Client: The surface my nanobody covers is a largely helical patch, edged by a loop and a strand, on ribonuclease P protein component 2 from a Candidatus Bathyarchaeota archaeon.

The target is: MVKLFRQRYLMFKVVCGKTLSKTEVWKAIVESFRMLLGVLGLSQANLTLIEYDEKKQVGVLRCSHKFLDAVRASLTFINQINNEKANVYSLRVSGTLKTLHEFKAKIAEKL

The starting nanobody is: QVQLQESGGGSVQAGGSLTLSCAASGYTRGIIFYGWFRQAPGKENEGVAAILLRDGIITYADSVKGRFTISRDNAKDTVYLRMNSLKPEDTAIYYCASAKLPGRGGNPKVYWGQGTQVTVSS

Predicted complex (target, then binder):
């Protein structure tokens, strides 16, 4: 089972001068990914926003492991959301949500 | 720590061809992505073509499919954009960009070239 269709979860932080909604963040991520990899790449990546904490501006994406580097790059290319200066940073990658939830709890006081 | 330098821009009549080059220098180990982007006057920056280095995935914007070809010379850390059948709407400043992954789980760093002007007259 070496060539499996494996999923990866990526926890990310949004830094912006105002609080952004889940919908605004998701649209920006999709648009950045589509700009880089097109509609075909978006279809193949199985990119999904699993959760978004609007208070902390932290979320979790899921994608095919083969497209993880493309997803990371696409987040870095984001420099605005809804005409507000914004950046999106990868915090942690994992094969499971459990690990990311534990990580989020460990860093909660730093967020 | 990574520098990108574009070349090959210029003026050409509609239907003509140009090839852009992007030379990467500095610490290029860990680059995971090269892409060509363009910005026309009054428009937002758009992705034109990209290559993901790990799996060799290549993508194009719909507006350039069949006319533009991205390629890479591994030995020289150089990426090319061959542009055929150019149209006036291809007029823009073309930028090379790359992303470098500093490690597993870390944030990639993005590097941009200065851009090269392409002007297509009708």
């Amino acid at each position: 089972m070496v060539k499996l269709f494996r999923q990866r979860y990526l926890m990310f932080k949004v830094v912006c001068g105002k609080t952004l909604s889940k919908t605004e963040v998701w649209k920006a991520i999709v648009e950045s990914f589509r700009m880089l990899l097109g509609v075909l790449g978006l279809s193949q990546a199985n990119l999904t926003l699993i959760e978004y904490d609007e208070k902390k501006q932290v979320g979790v994406l899921r994608c095919s492991h083969k497209f993880l580097d493309a997803v990371r790059a696409s987040l870095t290319f984001i420099n605005q959301i809804n005409n507000e200066k914004a950046n999106v940073y990868s915090l942690r990658v994992s094969g499971t949500l459990k690990t990311l939830h534990e990580f989020k709890a460990k860093i909660a006081e730093k967020l | 720590q990574v520098q990108l330098q574009e070349s090959g821009g210029g003026s050409v009549q509609a239907g003509g061809s140009l090839t852009l080059s992007c030379a990467a220098s500095g610490y290029t180990r860990g680059i995971i992505f090269y892409g060509w982007f363009r910005q026309a006057p009054g428009k937002e920056n758009e992705g034109v073509a990209a290559i993901l280095l790990r799996d060799g995935i290549i993508t194009y914007a719909d507006s350039v499919k069949g006319r533009f070809t991205i390629s890479r010379d591994n030995a020289k850390d150089t990426v090319y954009l061959r542009m055929n059948s150019l149209k006036p709407e291809d007029t823009a400043i073309y930028y090379c960009a790359s992303a470098k992954l500093p490690g597993r789980g870390g944030n990639p760093k993005v590097y941009w070239g200065q851009g090269t002007q392409v002007t297509v007259s009708s």

Consultant: Every structure and binding outcome here is computed, with nothing measured. Residues are numbered sequentially along each chain, not by an antibody scheme.

Client: The binder's Ile32, in CDR1, rests against the target's Asp69. With I32T, would predicted binding get stronger?

Consultant: No, it would weaken instead. The variant has no reliable predicted placement, so its contacts can't explain why. Perhaps the smaller, polar threonine offers too little packing surface.

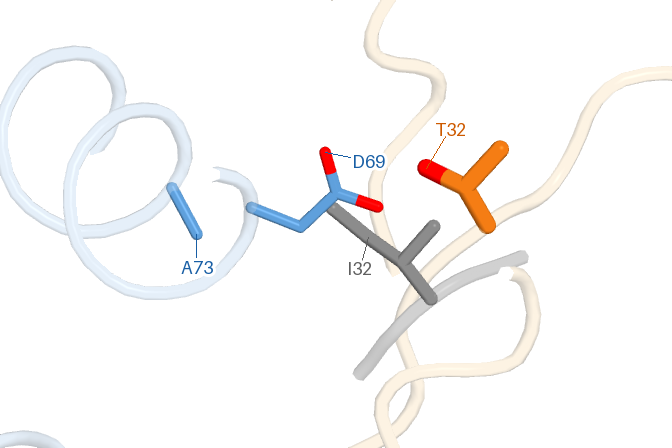
I32T beside the target's Asp69 and Ala73, with the old side chain gray, the new one orange and target residues blue. These views use one predicted model apiece and draw its polar contacts as dashes; the text follows the consensus of the predictions, so the two can differ.

Client: Next in CDR1, Phe33 touches the target's Leu36 and Phe77. Does F33W retain, exceed or fall short of the starting design's binding?

Consultant: It is predicted to fall short. How this variant sits is uncertain, but tryptophan's double ring may be too bulky for a hydrophobic space that accepts phenylalanine.

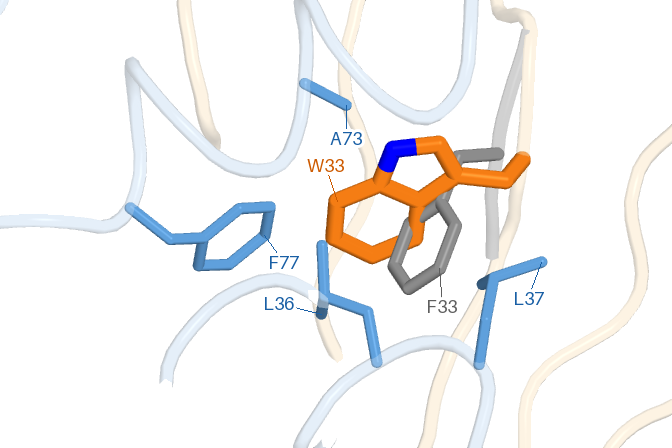
F33W laid onto the earlier design's pose, with the target's Leu36, Leu37, Ala73 and Phe77.

Client: Back at Ile32, against the target's Asp69, does I32L impair binding?

Consultant: Yes, modelled binding is impaired, again without a dependable pose. Leucine matches isoleucine's size and threonine its branching near the backbone, so this position may need both features together.

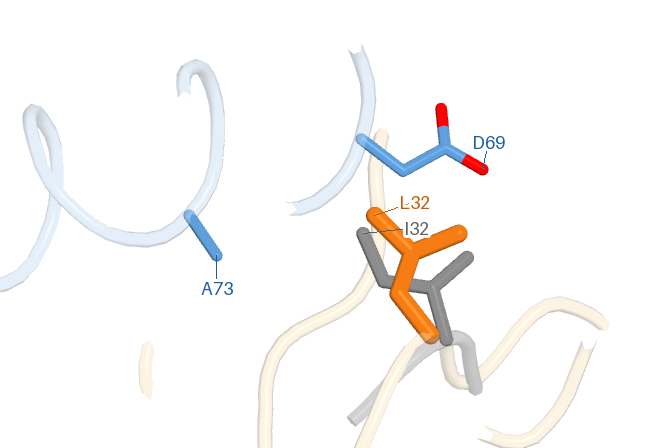
I32L overlaid on the earlier design's pose, near the target's Asp69 and Ala73.

Client: Asp55 in CDR2 only grazes the target's Lys66. Is D55Y likely to strengthen binding?

Consultant: Yes, the prediction improves, and this variant becomes the current lead. Tyr55 lies against both His65 and Lys66 in the target's loop. A broad ring apparently gains more there than a short acid does, even beside a positive charge.

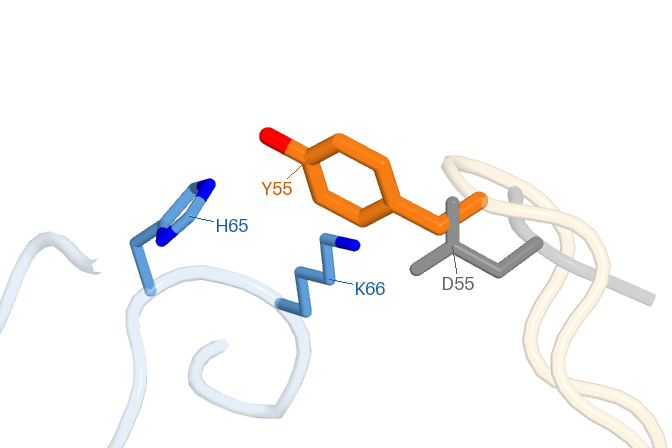
D55Y beside the target's His65 and Lys66.

Client: Val110 in CDR3 contacts the target's Thr76 and Phe77. If the current lead carried V110Y, would it bind more strongly?

Consultant: No, it is expected to weaken. No trustworthy arrangement emerges for the complex; my inference is that a long, rigid ring crowds the target's helix.

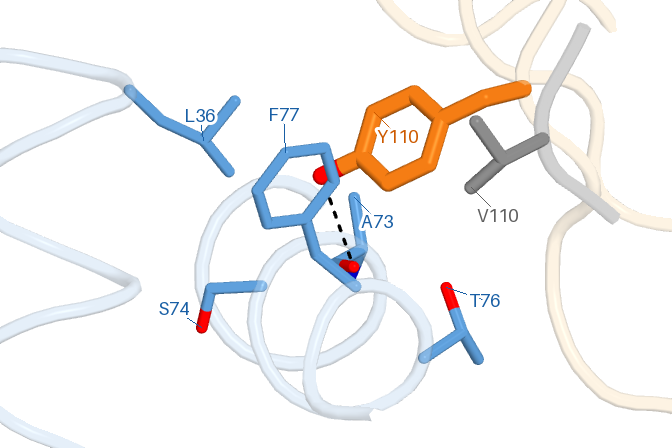
V110Y among the target's Leu36, Ala73, Ser74, Thr76 and Phe77.

Client: Take the same valine, on Thr76 and Phe77. Does V110L match, exceed or fall short of the current lead?

Consultant: It exceeds it in predicted binding, so the edit is kept. Leu110 touches the same two residues, and a backbone hydrogen bond appears between the binder's Gly47 and the target's Met35. One extra carbon may fill the space better without tyrosine's bulk.

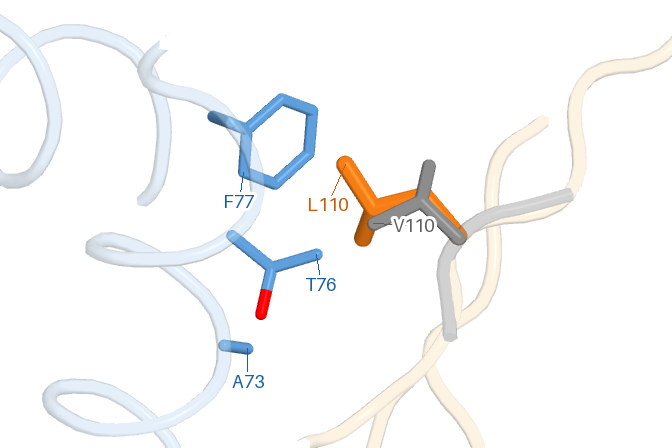
V110L against the target's Ala73, Thr76 and Phe77.

Client: Pro108 in CDR3 leans on the target's Arg72, and its backbone hydrogen-bonds to Thr76. Does P108A impair binding?

Consultant: No, computed binding is left intact. Ala108 keeps the hydrogen bond and touches the target's Ala73 instead of Arg72, plausibly an even trade. The current lead keeps proline.

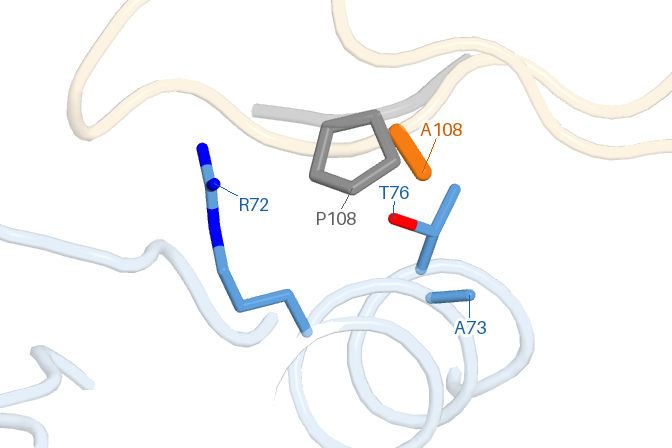
P108A near the target's Arg72, Ala73 and Thr76.

Client: Ile57 in CDR2 now meets the target's Lys66 and Phe67. Is I57L likely to strengthen binding?

Consultant: No, it is predicted to weaken it. Leu57 holds on to Phe67 but loses Lys66. Moving the branch may reduce coverage of the loop, at a cost in this particular design.

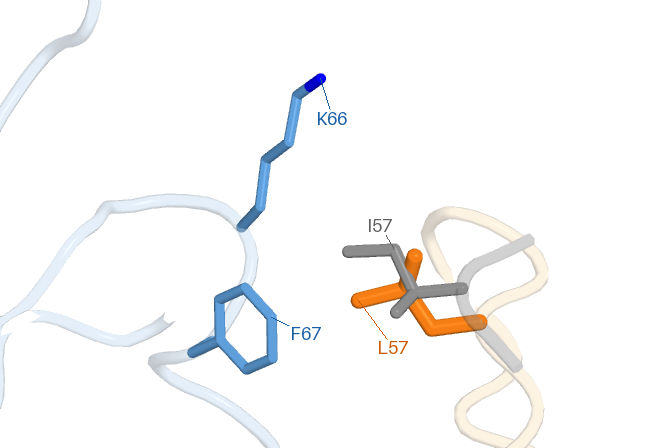
I57L beside the target's Lys66 and Phe67.

Client: Return to Pro108, with its Arg72 contact and backbone bond to Thr76. With P108K, would binding get stronger?

Consultant: No, modelled binding drops. Lys108 touches the target's Thr76 and hydrogen-bonds to the backbones of Thr76 and Ile78. However, the binder's Asn107 loses its contact with the target's Tyr89 and its bond to the Ser90 backbone. The long side chain seems to gain bonds at its neighbor's expense.

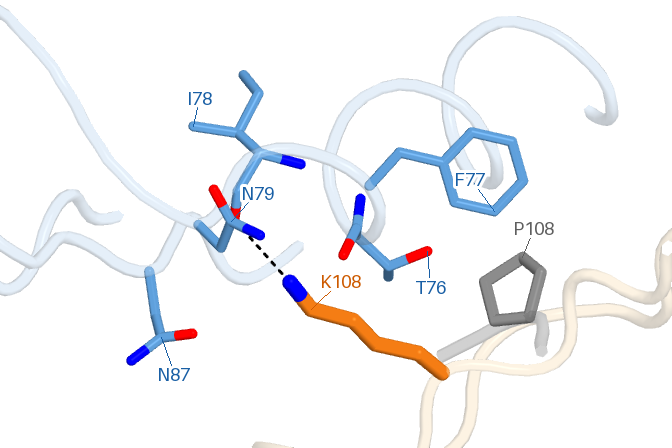
P108K, with the old binder laid onto the new pose, near the target's Thr76, Phe77, Ile78, Asn79 and Asn87.

Client: Gly106 in CDR3 hardly reaches the target's Arg72. Does G106P retain, exceed or fall short of the current lead's binding?

Consultant: It exceeds it in the predictions and is carried forward. Pro106 settles against Ser90 and Leu91 on the target's strand. Its ring supplies packing surface that glycine lacks, and may also steady CDR3.

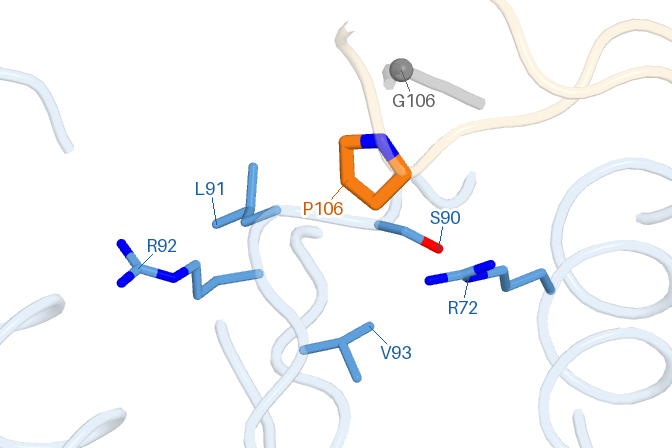
G106P near the target's Arg72, Ser90, Leu91, Arg92 and Val93.

Client: With that proline lying on Ser90 and Leu91, does P106A impair binding?

Consultant: Yes, predicted binding suffers. Ala106 makes no consistent target contact, and the binder's framework Phe37 loses the target's Phe77. Alanine may offer neither proline's reach nor glycine's backbone freedom.

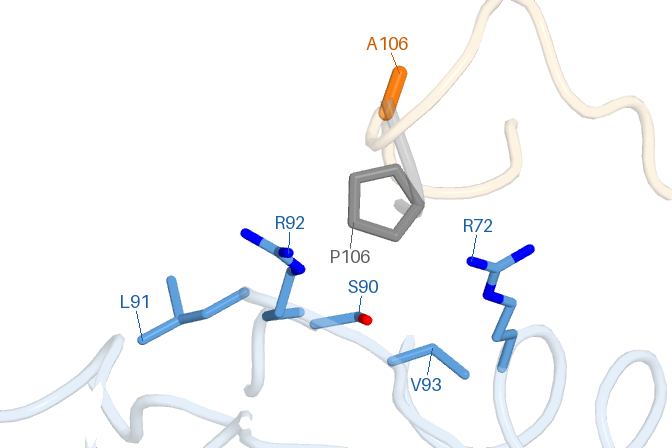
P106A near the target's Arg72, Ser90, Leu91, Arg92 and Val93.

Client: Ala99 in CDR3 just brushes the target's Ala73. Is A99V likely to strengthen binding?

Consultant: Yes, that is the prediction, and the edit joins the current lead. Val99 packs against Ala73, probably filling a gap over that small residue. The binder's Ile32 and Phe33 gain contacts with the target's Arg72 and Ala73 respectively, and its Thr59 hydrogen-bonds to the target's Leu36 backbone. The Gly47 bond to Met35 disappears, as does contact between the binder's Leu52 and the target's Phe67, suggesting that the interface resettles.

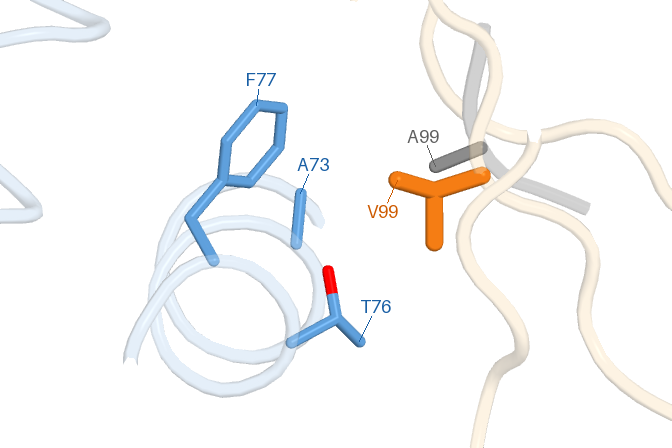
A99V facing the target's Ala73, Thr76 and Phe77.

Client: Pro106 still rests on the target's Ser90 and Leu91. If the binder now carried P106G, would binding get stronger?

Consultant: No, it is expected to stay about the same, and proline remains. Gly106 has no lasting target contact, and the binder's Pro108 stops packing against Thr76, while its Leu52 picks up the target's Asp69. Proline's earlier advantage may matter less with Val99 present, though the contacts don't show why.

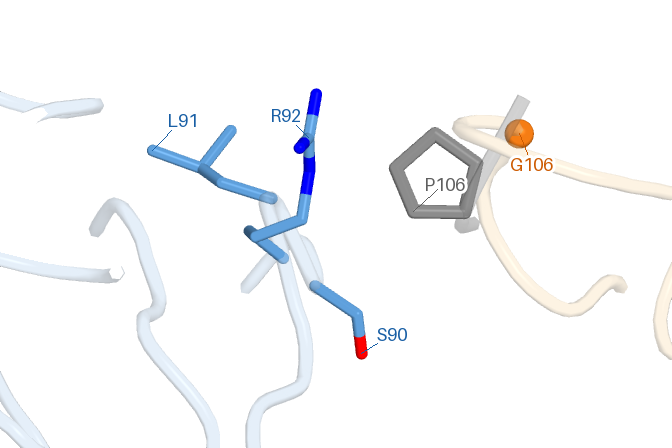
P106G beside the target's Ser90, Leu91 and Arg92.

Client: Leu110 sits against the target's Thr76 and Phe77. Does L110T match, exceed or fall short of the current lead?

Consultant: It falls far short in computed binding. Thr110 hydrogen-bonds to Thr76 and still touches Phe77, which the binder's Val99 now reaches too. The new bond probably cannot repay the loss of leucine's nonpolar surface and the cost of taking a hydroxyl out of water.

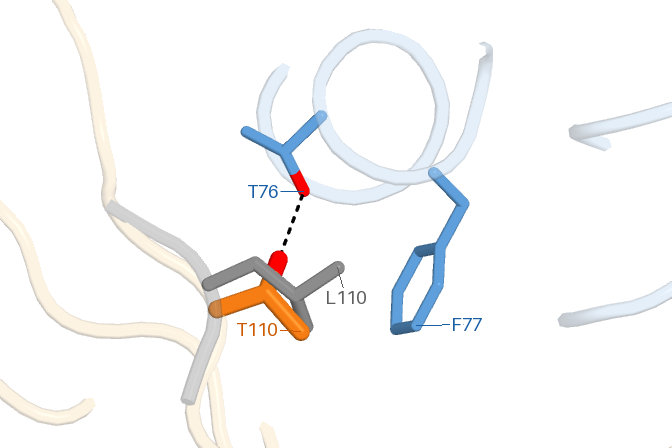
L110T against the target's Thr76 and Phe77.

Client: Tyr55 covers the target's His65 and Lys66. Does Y55L impair binding?

Consultant: Yes, it is predicted to. Leu55 keeps only Lys66, and the binder's Thr59 loses its bond to the target's Leu36 backbone. Neither leucine nor aspartate engages His65, which suggests that the ring's reach matters.

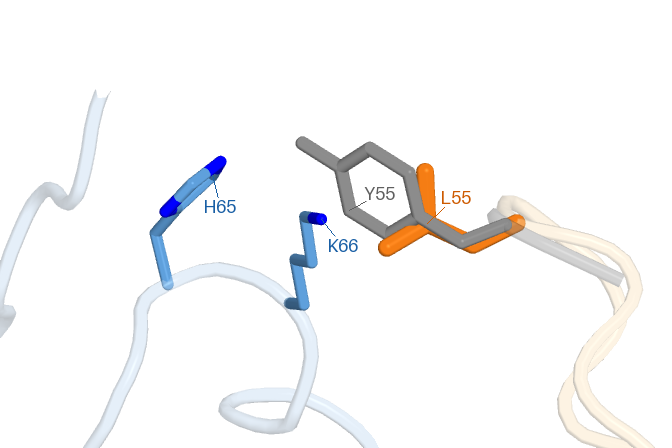
Y55L beside the target's His65 and Lys66.

Client: Ile57 still contacts the target's Lys66 and Phe67. With Pro106 and Val99 in place, is I57L likely to strengthen binding?

Consultant: No, the prediction is about neutral, so isoleucine stays. Leu57 again keeps only Phe67, but this time the binder's Leu52 gains the target's Asp69, which may compensate. The cost of an edit seems to depend on the design around it.

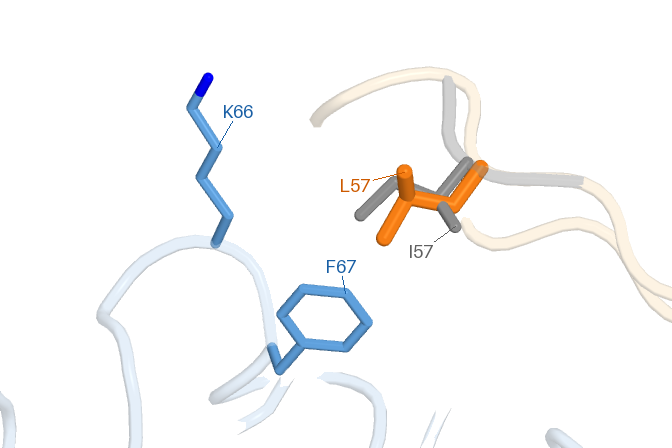
I57L next to the target's Lys66 and Phe67.

Client: Which design comes out best overall?

Consultant: The one carrying D55Y, A99V, G106P and V110L. It is predicted to bind far better than the starting nanobody, with a confidently modelled interface.

Its sequence is: QVQLQESGGGSVQAGGSLTLSCAASGYTRGIIFYGWFRQAPGKENEGVAAILLRYGIITYADSVKGRFTISRDNAKDTVYLRMNSLKPEDTAIYYCASVKLPGRGPNPKLYWGQGTQVTVSS

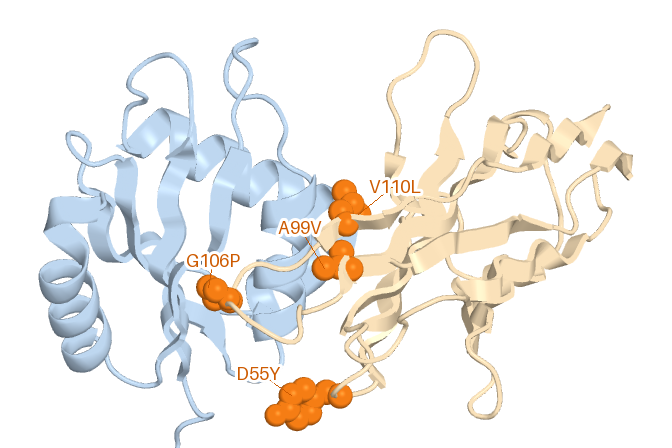
The whole final complex, with the target pale blue, the binder pale orange and side chains that differ from the start as orange spheres.

Client: So what does this target want from a binder?

Consultant: The predictions favor closely fitted hydrophobic side chains over its helices. The binder's Phe33, Phe37, Ala97, Leu110 and Trp112 gather around the target's Phe77, while Val99 covers Ala73 and Ile32 meets Asp69 and Arg72. Modest increases in size suit positions 99 and 110.

At the target's loop, they favor an aromatic ring at binder position 55 spanning His65 and Lys66, with isoleucine the safer choice at 57. Along the strand, they favor keeping the binder's Asn107 bonded to the Ser90 backbone, with a compact proline or alanine at 108. Proline suits 106, although glycine does about as well in the final design.

They disfavor larger rings at 33 and 110, threonine or leucine at 32, leucine at 55, alanine at 106 and lysine at 108. Above all, they argue against trading the nonpolar packing of Leu110 for threonine's hydrogen bond.